The target is a bacterial PI-PLC Y-box domain-containing protein.

Target sequence: MDFNKKLMFEYKNYKGEVSLRHVYPQGIRYGSTEWHPEEQWLLKAWDYAKGDYREFAMKDILEFM

Starting nanobody, numbered sequentially along the chain: QVQLVESGGGLVQAGGSLRLSCAASGNILKNFIMGWYRQTPGSQRELVATIINLDTNDAGNTNYVDSVKGRFTISGDNAKNTVYLQMSSLKPEDTAVYYCNLQQLPKDTDDTYNYWGQGTQVTVSS

The predicted pose of the binder on its target:
Amino acid sequence: MDFNKKLMFEYKNYKGEVSLRHVYPQGIRYGSTEWHPEEQWLLKAWDYAKGDYREFAMKDILEFM
Amino acid sequence: QVQLVESGGGLVQAGGSLRLSCAASGNILKNFIMGWYRQTPGSQRELVATIINLDTNDAGNTNYVDSVKGRFTISGDNAKNTVYLQMSSLKPEDTAVYYCNLQQLPKDTDDTYNYWGQGTQVTVSS
């Protein structure tokens, strides 16, 4: 994963819905969130479509473009 | 509810050009991505290009898969809620049904809403 460039990937949300995400990666951490109470690898990134930072569960990233 | 209507497909010789259009109507939220996908029989739909919020003025808002970079250009017209795909230097491998997609990504939820057009056939003869 290159933290110096934009990434594009398919992401599965908590309902199983797949969306295409455009992000600028900030880092990864092992931990939990309110949406993912089990500890796991999380990608923190700037989400271009939403205009805010977000954490993505790496197990739910289906395919990088 | 959102509806998408594609147009501009057709038959063209290799090396030629086509411009696809997709007009969106309905309740379109502030944060969305529009894009073009394509599909051949027996394969999954594949991404071609995307544009965030129909914003052509920021190159960071457009993305392309490698196989079309330099040949295809995605652009948007916010006043018409319309996305375009200018396809140039067309190859027989570009033959597919092209689908317009609109993906609503509300800022404050993890929900996503996907809408698809009916598709427009692009056929590139050798």

All structures and effects on binding described here are computed, not measured.

## Mutant 1: T109Y and D111G

The edits T109Y and D111G, in the binder's CDR3, greatly reduce predicted binding. In the starting design, the Thr109 backbone hydrogen-bonds to target Lys50, while Asp111 hydrogen-bonds to target Tyr14 and forms a salt bridge with Lys15. Glycine cannot replace that carboxylate, but the mutant has no reliable modelled pose, and either edit could be responsible.

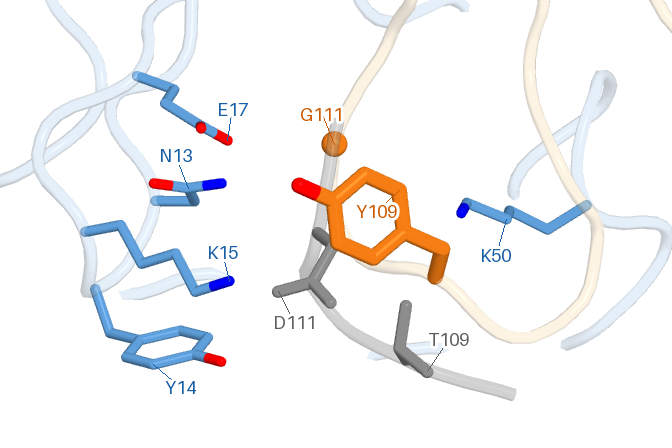
T109Y and D111G near target Tyr14, Lys15 and Lys50, with old side chains gray, new ones orange and target residues blue. In every panel, a dashed line is a polar contact in that particular model; the text follows the consensus of the predictions, so the two can differ.

## Mutant 2: D110S

With D110S in CDR3, the mutant scores far below the starting design. Asp110 forms a salt bridge with target Arg54, rests against Asn13 and Tyr14, and bonds to Asn13 through its backbone. Serine gives up both charge and size, a plausible cost, although its own placement is uncertain.

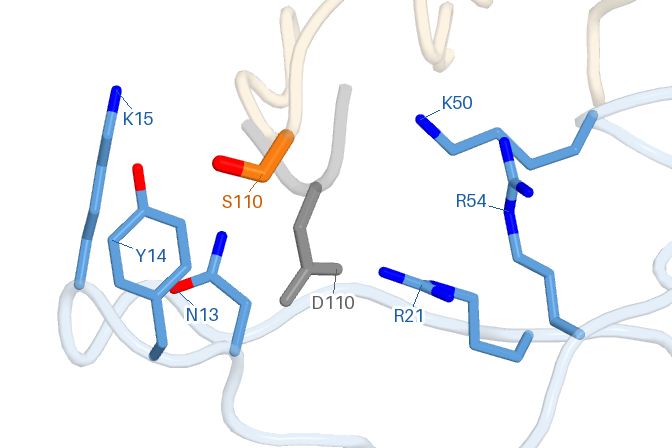
D110S beside target Asn13, Tyr14, Arg21 and Arg54.

## Mutant 3: T50Q

The CDR2 edit T50Q is expected to hurt badly. Thr50 hydrogen-bonds to target His22. Glutamine can also make hydrogen bonds, but it may be too long for this space; the prediction offers no dependable pose to check.

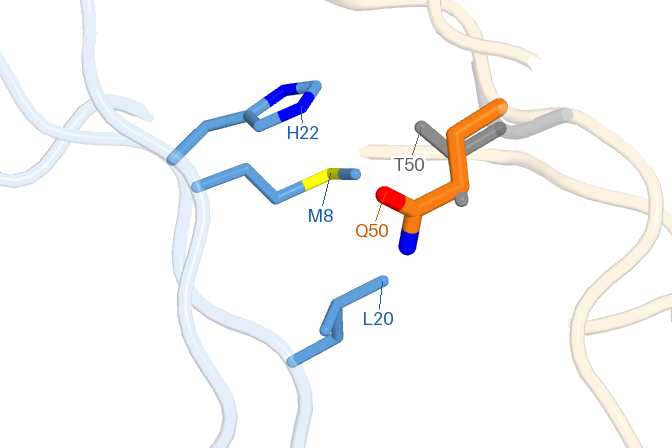
T50Q with target Met8, Leu20 and His22.

## Mutant 4: T50S and D110H

When T50S is paired with D110H, predicted affinity decreases sharply. Serine retains the hydroxyl that Thr50 offers target His22 but lacks its methyl group, and histidine removes the negative charge facing target Arg54. The complex is not reliably modelled, and the two effects cannot be separated here.

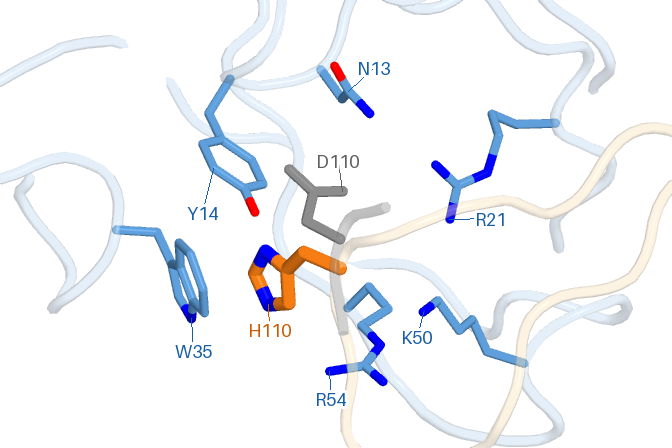
D110H among target Tyr14, Arg21, Trp35 and Arg54.

## Mutant 5: F32N

The CDR1 edit F32N improves predicted binding, and this mutant becomes the working design. Phe32 has no consistent contact with the target, and Asn32 only grazes target Ala49. Elsewhere, binder Asn53 gains a hydrogen bond to the Ala49 backbone, while binder Thr112 loses its packing against target Glu17. The benefit is probably indirect: removing a bulky ring may let the neighbouring loops settle differently.

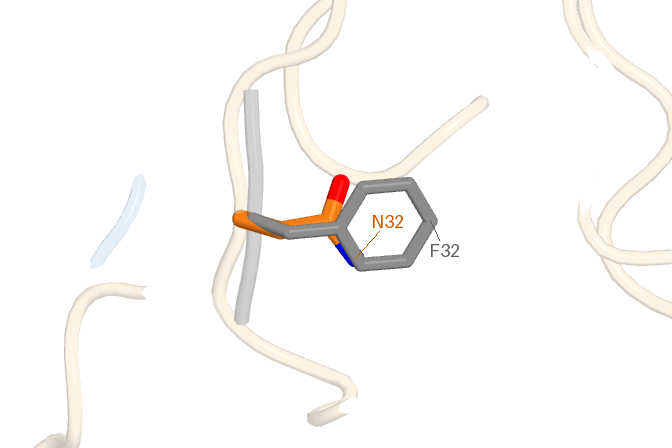
F32N, with no target residue near enough to be drawn.

## Mutant 6: I52P and N53H

Together, I52P and N53H in CDR2 come out far behind the working design in the prediction. Ile52 lies against target His22, Tyr48 and Ala49, and Asn53 supplies the newly gained bond to Ala49. Proline may distort the loop, or histidine may fail to reproduce that bond. Without a trustworthy pose, both remain conjecture.

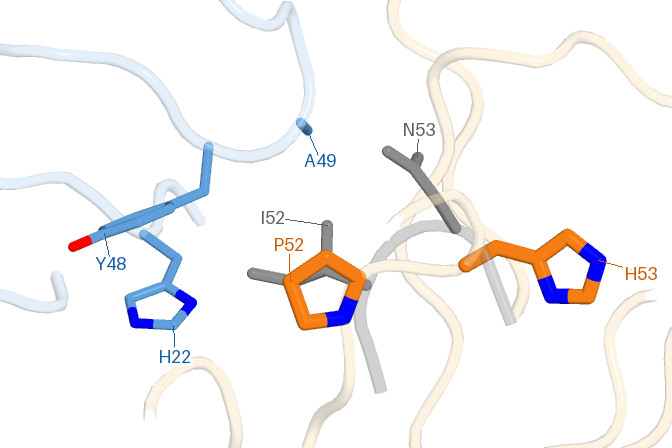
I52P and N53H facing target His22, Tyr48 and Ala49.

## Mutant 7: I52Y

With I52Y alone, predicted affinity decreases. Tyr52 keeps isoleucine's contacts with target His22 and Tyr48 but loses Ala49, and binder Asn53 also loses its bond to that residue. In this pose, the larger ring seems to hold CDR2 away from Ala49.

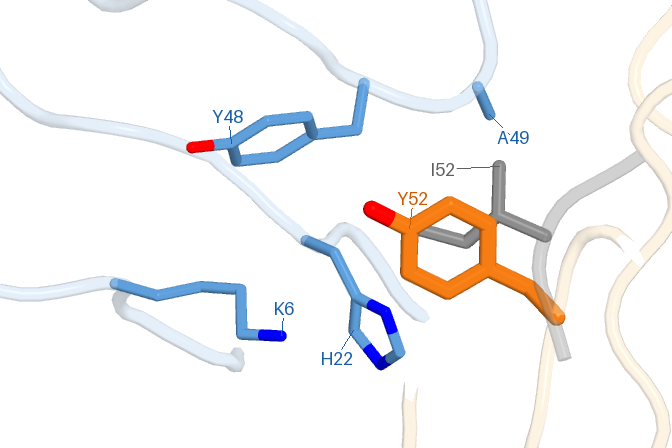
I52Y beside target Lys6, His22, Tyr48 and Ala49.

## Mutant 8: I33Q and D111W

The mutant carrying I33Q and D111W scores far below the working design. Ile33, in CDR1, presents a nonpolar surface to target His22 and Ala49, which glutamine would make polar. Tryptophan cannot preserve the salt bridge from Asp111 to target Lys15. Either change could matter, and neither new side chain can be placed with confidence.

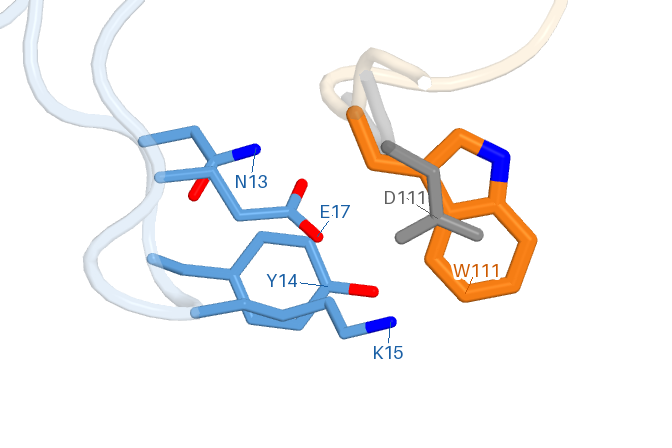
D111W with target Asn13, Tyr14, Lys15 and Glu17.

## Mutant 9: N31Y

In CDR1, N31Y is expected to hurt. Asn31 hydrogen-bonds to the backbone of target Ala49, whereas Tyr31 leans on target Lys50. Binder Asn53 loses its bond to Ala49 as well. A bond gained between binder Asn114 and the backbone of target Val18 apparently does not compensate.

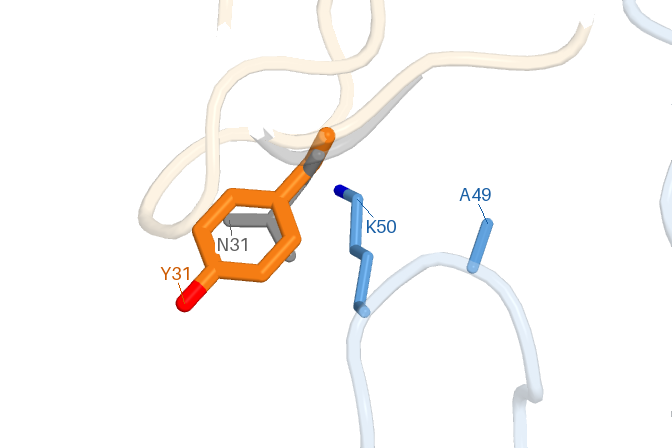
N31Y next to target Ala49 and Lys50.

## Mutant 10: D110Y

The edit D110Y reduces predicted binding. In the working design, Asp110 forms salt bridges with target Arg21 and Arg54. Tyr110 gives these up, keeps the contacts with target Asn13 and Tyr14, and packs against Trp35 and Arg54. The backbone of binder Lys107 also gains a bond to Arg54. In this pose, charge pairing appears to be worth more than the added aromatic surface.

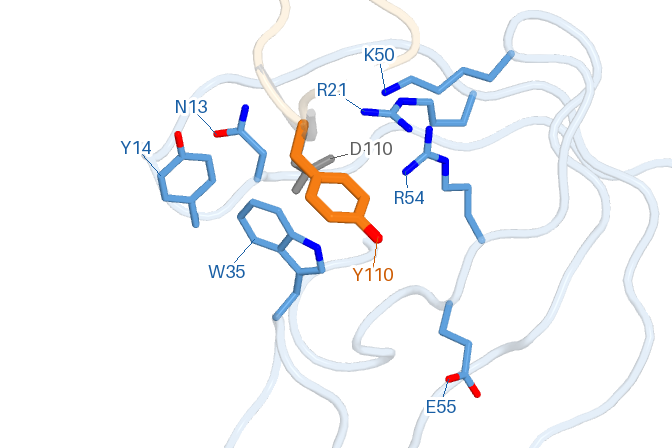
D110Y among target Asn13, Tyr14, Arg21, Trp35 and Arg54.

## Mutant 11: I52Y and Q103N

Combining I52Y with the CDR3 edit Q103N brings a large decrease in predicted affinity. Gln103 lies along target Ser19 and Leu20 and hydrogen-bonds to the Leu20 backbone, which the shorter asparagine may not reach. Since I52Y alone costs less, Q103N probably adds to the damage, although no credible pose shows how.

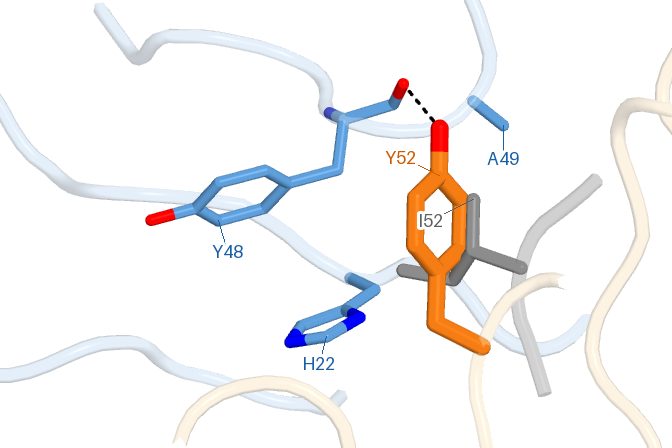
I52Y with target His22, Tyr48 and Ala49.

## Mutant 12: I33V and L105S

With I33V and L105S, predicted affinity increases, and both edits join the working design. Leu105, in CDR3, only brushes the target. Ser105 makes a backbone-to-backbone hydrogen bond with target Ala49, bonds to Lys50 and Arg54, and rests against Lys50, suggesting that a small polar residue suits this charged patch. Val33 keeps isoleucine's contacts with target His22 and Ala49 and adds Tyr48.

The binder also shifts on the target. Its Asn31 trades the bond to target Ala49 for packing against Lys50 and Gly51, and its Ile52 leaves target His22 and Ala49 for Lys6. Neither edit can be credited alone.

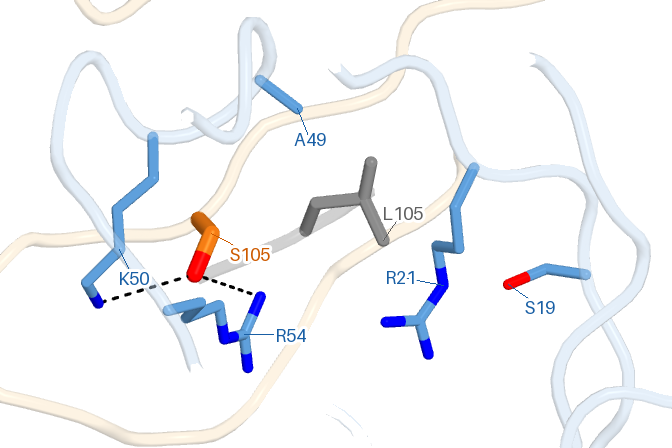
L105S near target Ser19, Arg21, Ala49, Lys50 and Arg54.

## Mutant 13: D110V and N114R

The CDR3 pair D110V and N114R falls far behind the new working design in the prediction. After the shift, Asp110 bonds to target Arg54 through its backbone, and Asn114 scarcely meets target Ser19. These modest contacts do not explain so large a loss, and the mutant's pose is unresolved.

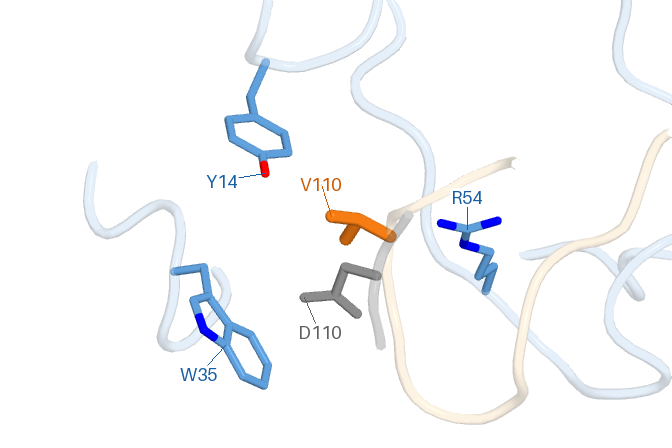
D110V laid onto the earlier design's pose, near target Tyr14, Trp35 and Arg54.

## Mutant 14: I52Y and D110Y

Made together, I52Y and D110Y score above the working design and are carried forward. Tyr52 retains the packing against target Lys6 and Tyr48 and also reaches His22. Tyr110 keeps the backbone bond to target Arg54 and adds packing against Trp35. In the binder's framework, Asn63 and the Thr62 backbone gain hydrogen bonds to target Lys6.

Each edit alone is unfavourable before the shift. By now, however, Ile52 has no Ala49 contact to lose and Asp110 has no salt bridges, so the rings may add surface at little cost. Cooperation between the edits is also possible, since neither is tested alone in this pose.

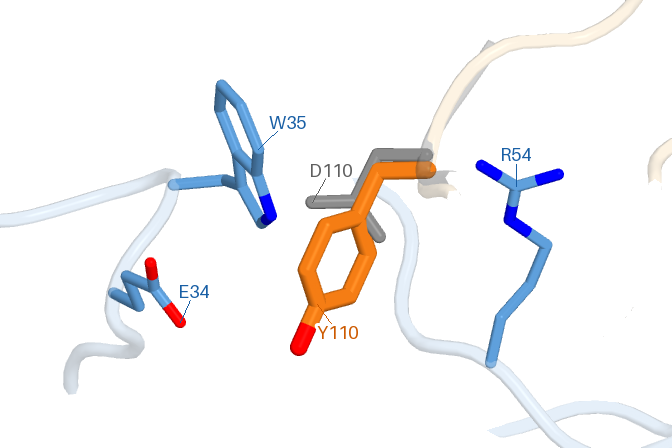
D110Y beside target Glu34, Trp35 and Arg54.

## Mutant 15: T50S

On its own, T50S greatly reduces predicted binding. Thr50 now packs against target His22, which Ser50 hardly reaches. CDR3 changes too: Gln103 loses contact with target Ala49, and Ser105 and Lys107 lose hydrogen bonds to target Lys50, although Asp111 gains a salt bridge with target Lys15. Threonine's methyl group may therefore help seat the whole binder.

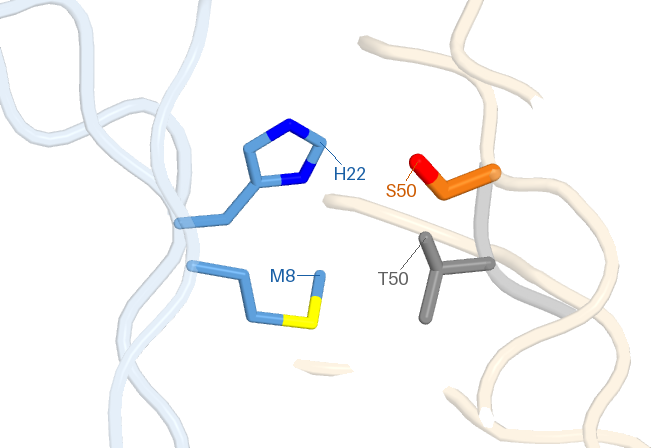
T50S next to target Met8 and His22.

## Mutant 16: T50H and A59D

The CDR2 edits T50H and A59D are expected to hurt severely. Histidine may crowd target His22 where Thr50 fits, consistent with the poor showing of glutamine. Ala59 only skims target Lys6, and any attraction between aspartate and that lysine fails to rescue the mutant. No reliable pose emerges, so each edit's share is unknown.

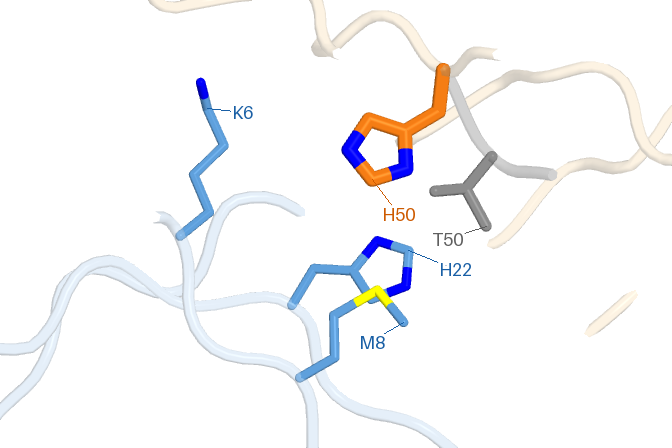
T50H with target Lys6, Met8 and His22.

## What the target wants from a binder

The best design is mutant 14, which carries F32N, I33V, I52Y, L105S and D110Y. It scores far above the starting design, and its interface is predicted with confidence.

Final sequence: QVQLVESGGGLVQAGGSLRLSCAASGNILKNNVMGWYRQTPGSQRELVATIYNLDTNDAGNTNYVDSVKGRFTISGDNAKNTVYLQMSSLKPEDTAVYYCNLQQSPKDTYDTYNYWGQGTQVTVSS

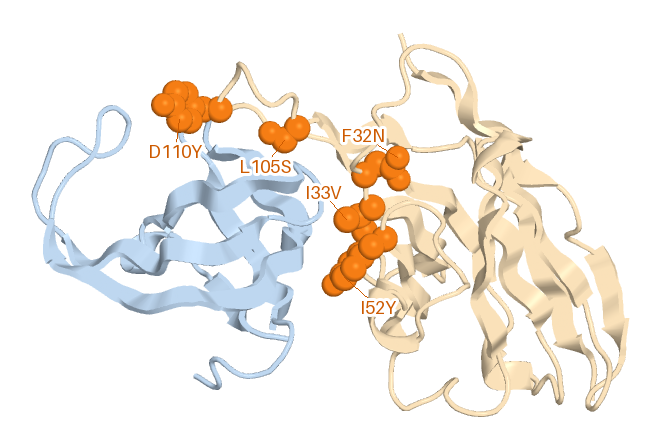
The final complex, with the target pale blue, the binder pale orange and side chains that differ from the start as orange spheres.

The predictions favor a binder that covers target His22, Tyr48 and Ala49 with compact, branched Val33 and Thr50 and, in the final pose, aromatic Tyr52. The framework contributes nonpolar Leu47 against target Met8, Leu20 and Met65, while binder Gly60, Thr62 and Asn63 hydrogen-bond to target Lys6. At binder position 32, asparagine is preferred to phenylalanine.

In CDR3, the favored design relies largely on hydrogen bonds. Gln103 reaches the backbone of target Leu20, small polar Ser105 and the adjoining loop engage target Ala49 through Gly51, Asp111 meets target Tyr14, and Thr112 meets target Arg21 and Arg54. Position 110 depends on the pose: aspartate is preferred while it pairs with those arginines, whereas tyrosine against target Trp35 does well after the shift, together with Tyr52.

The predictions argue most consistently against replacing binder Thr50, whether with a larger or a smaller side chain. They also disfavor Tyr31 and Ser110 in the earlier pose. Shortening Gln103, replacing Asp111 and putting proline at position 52 all look risky, though that evidence comes only from paired edits.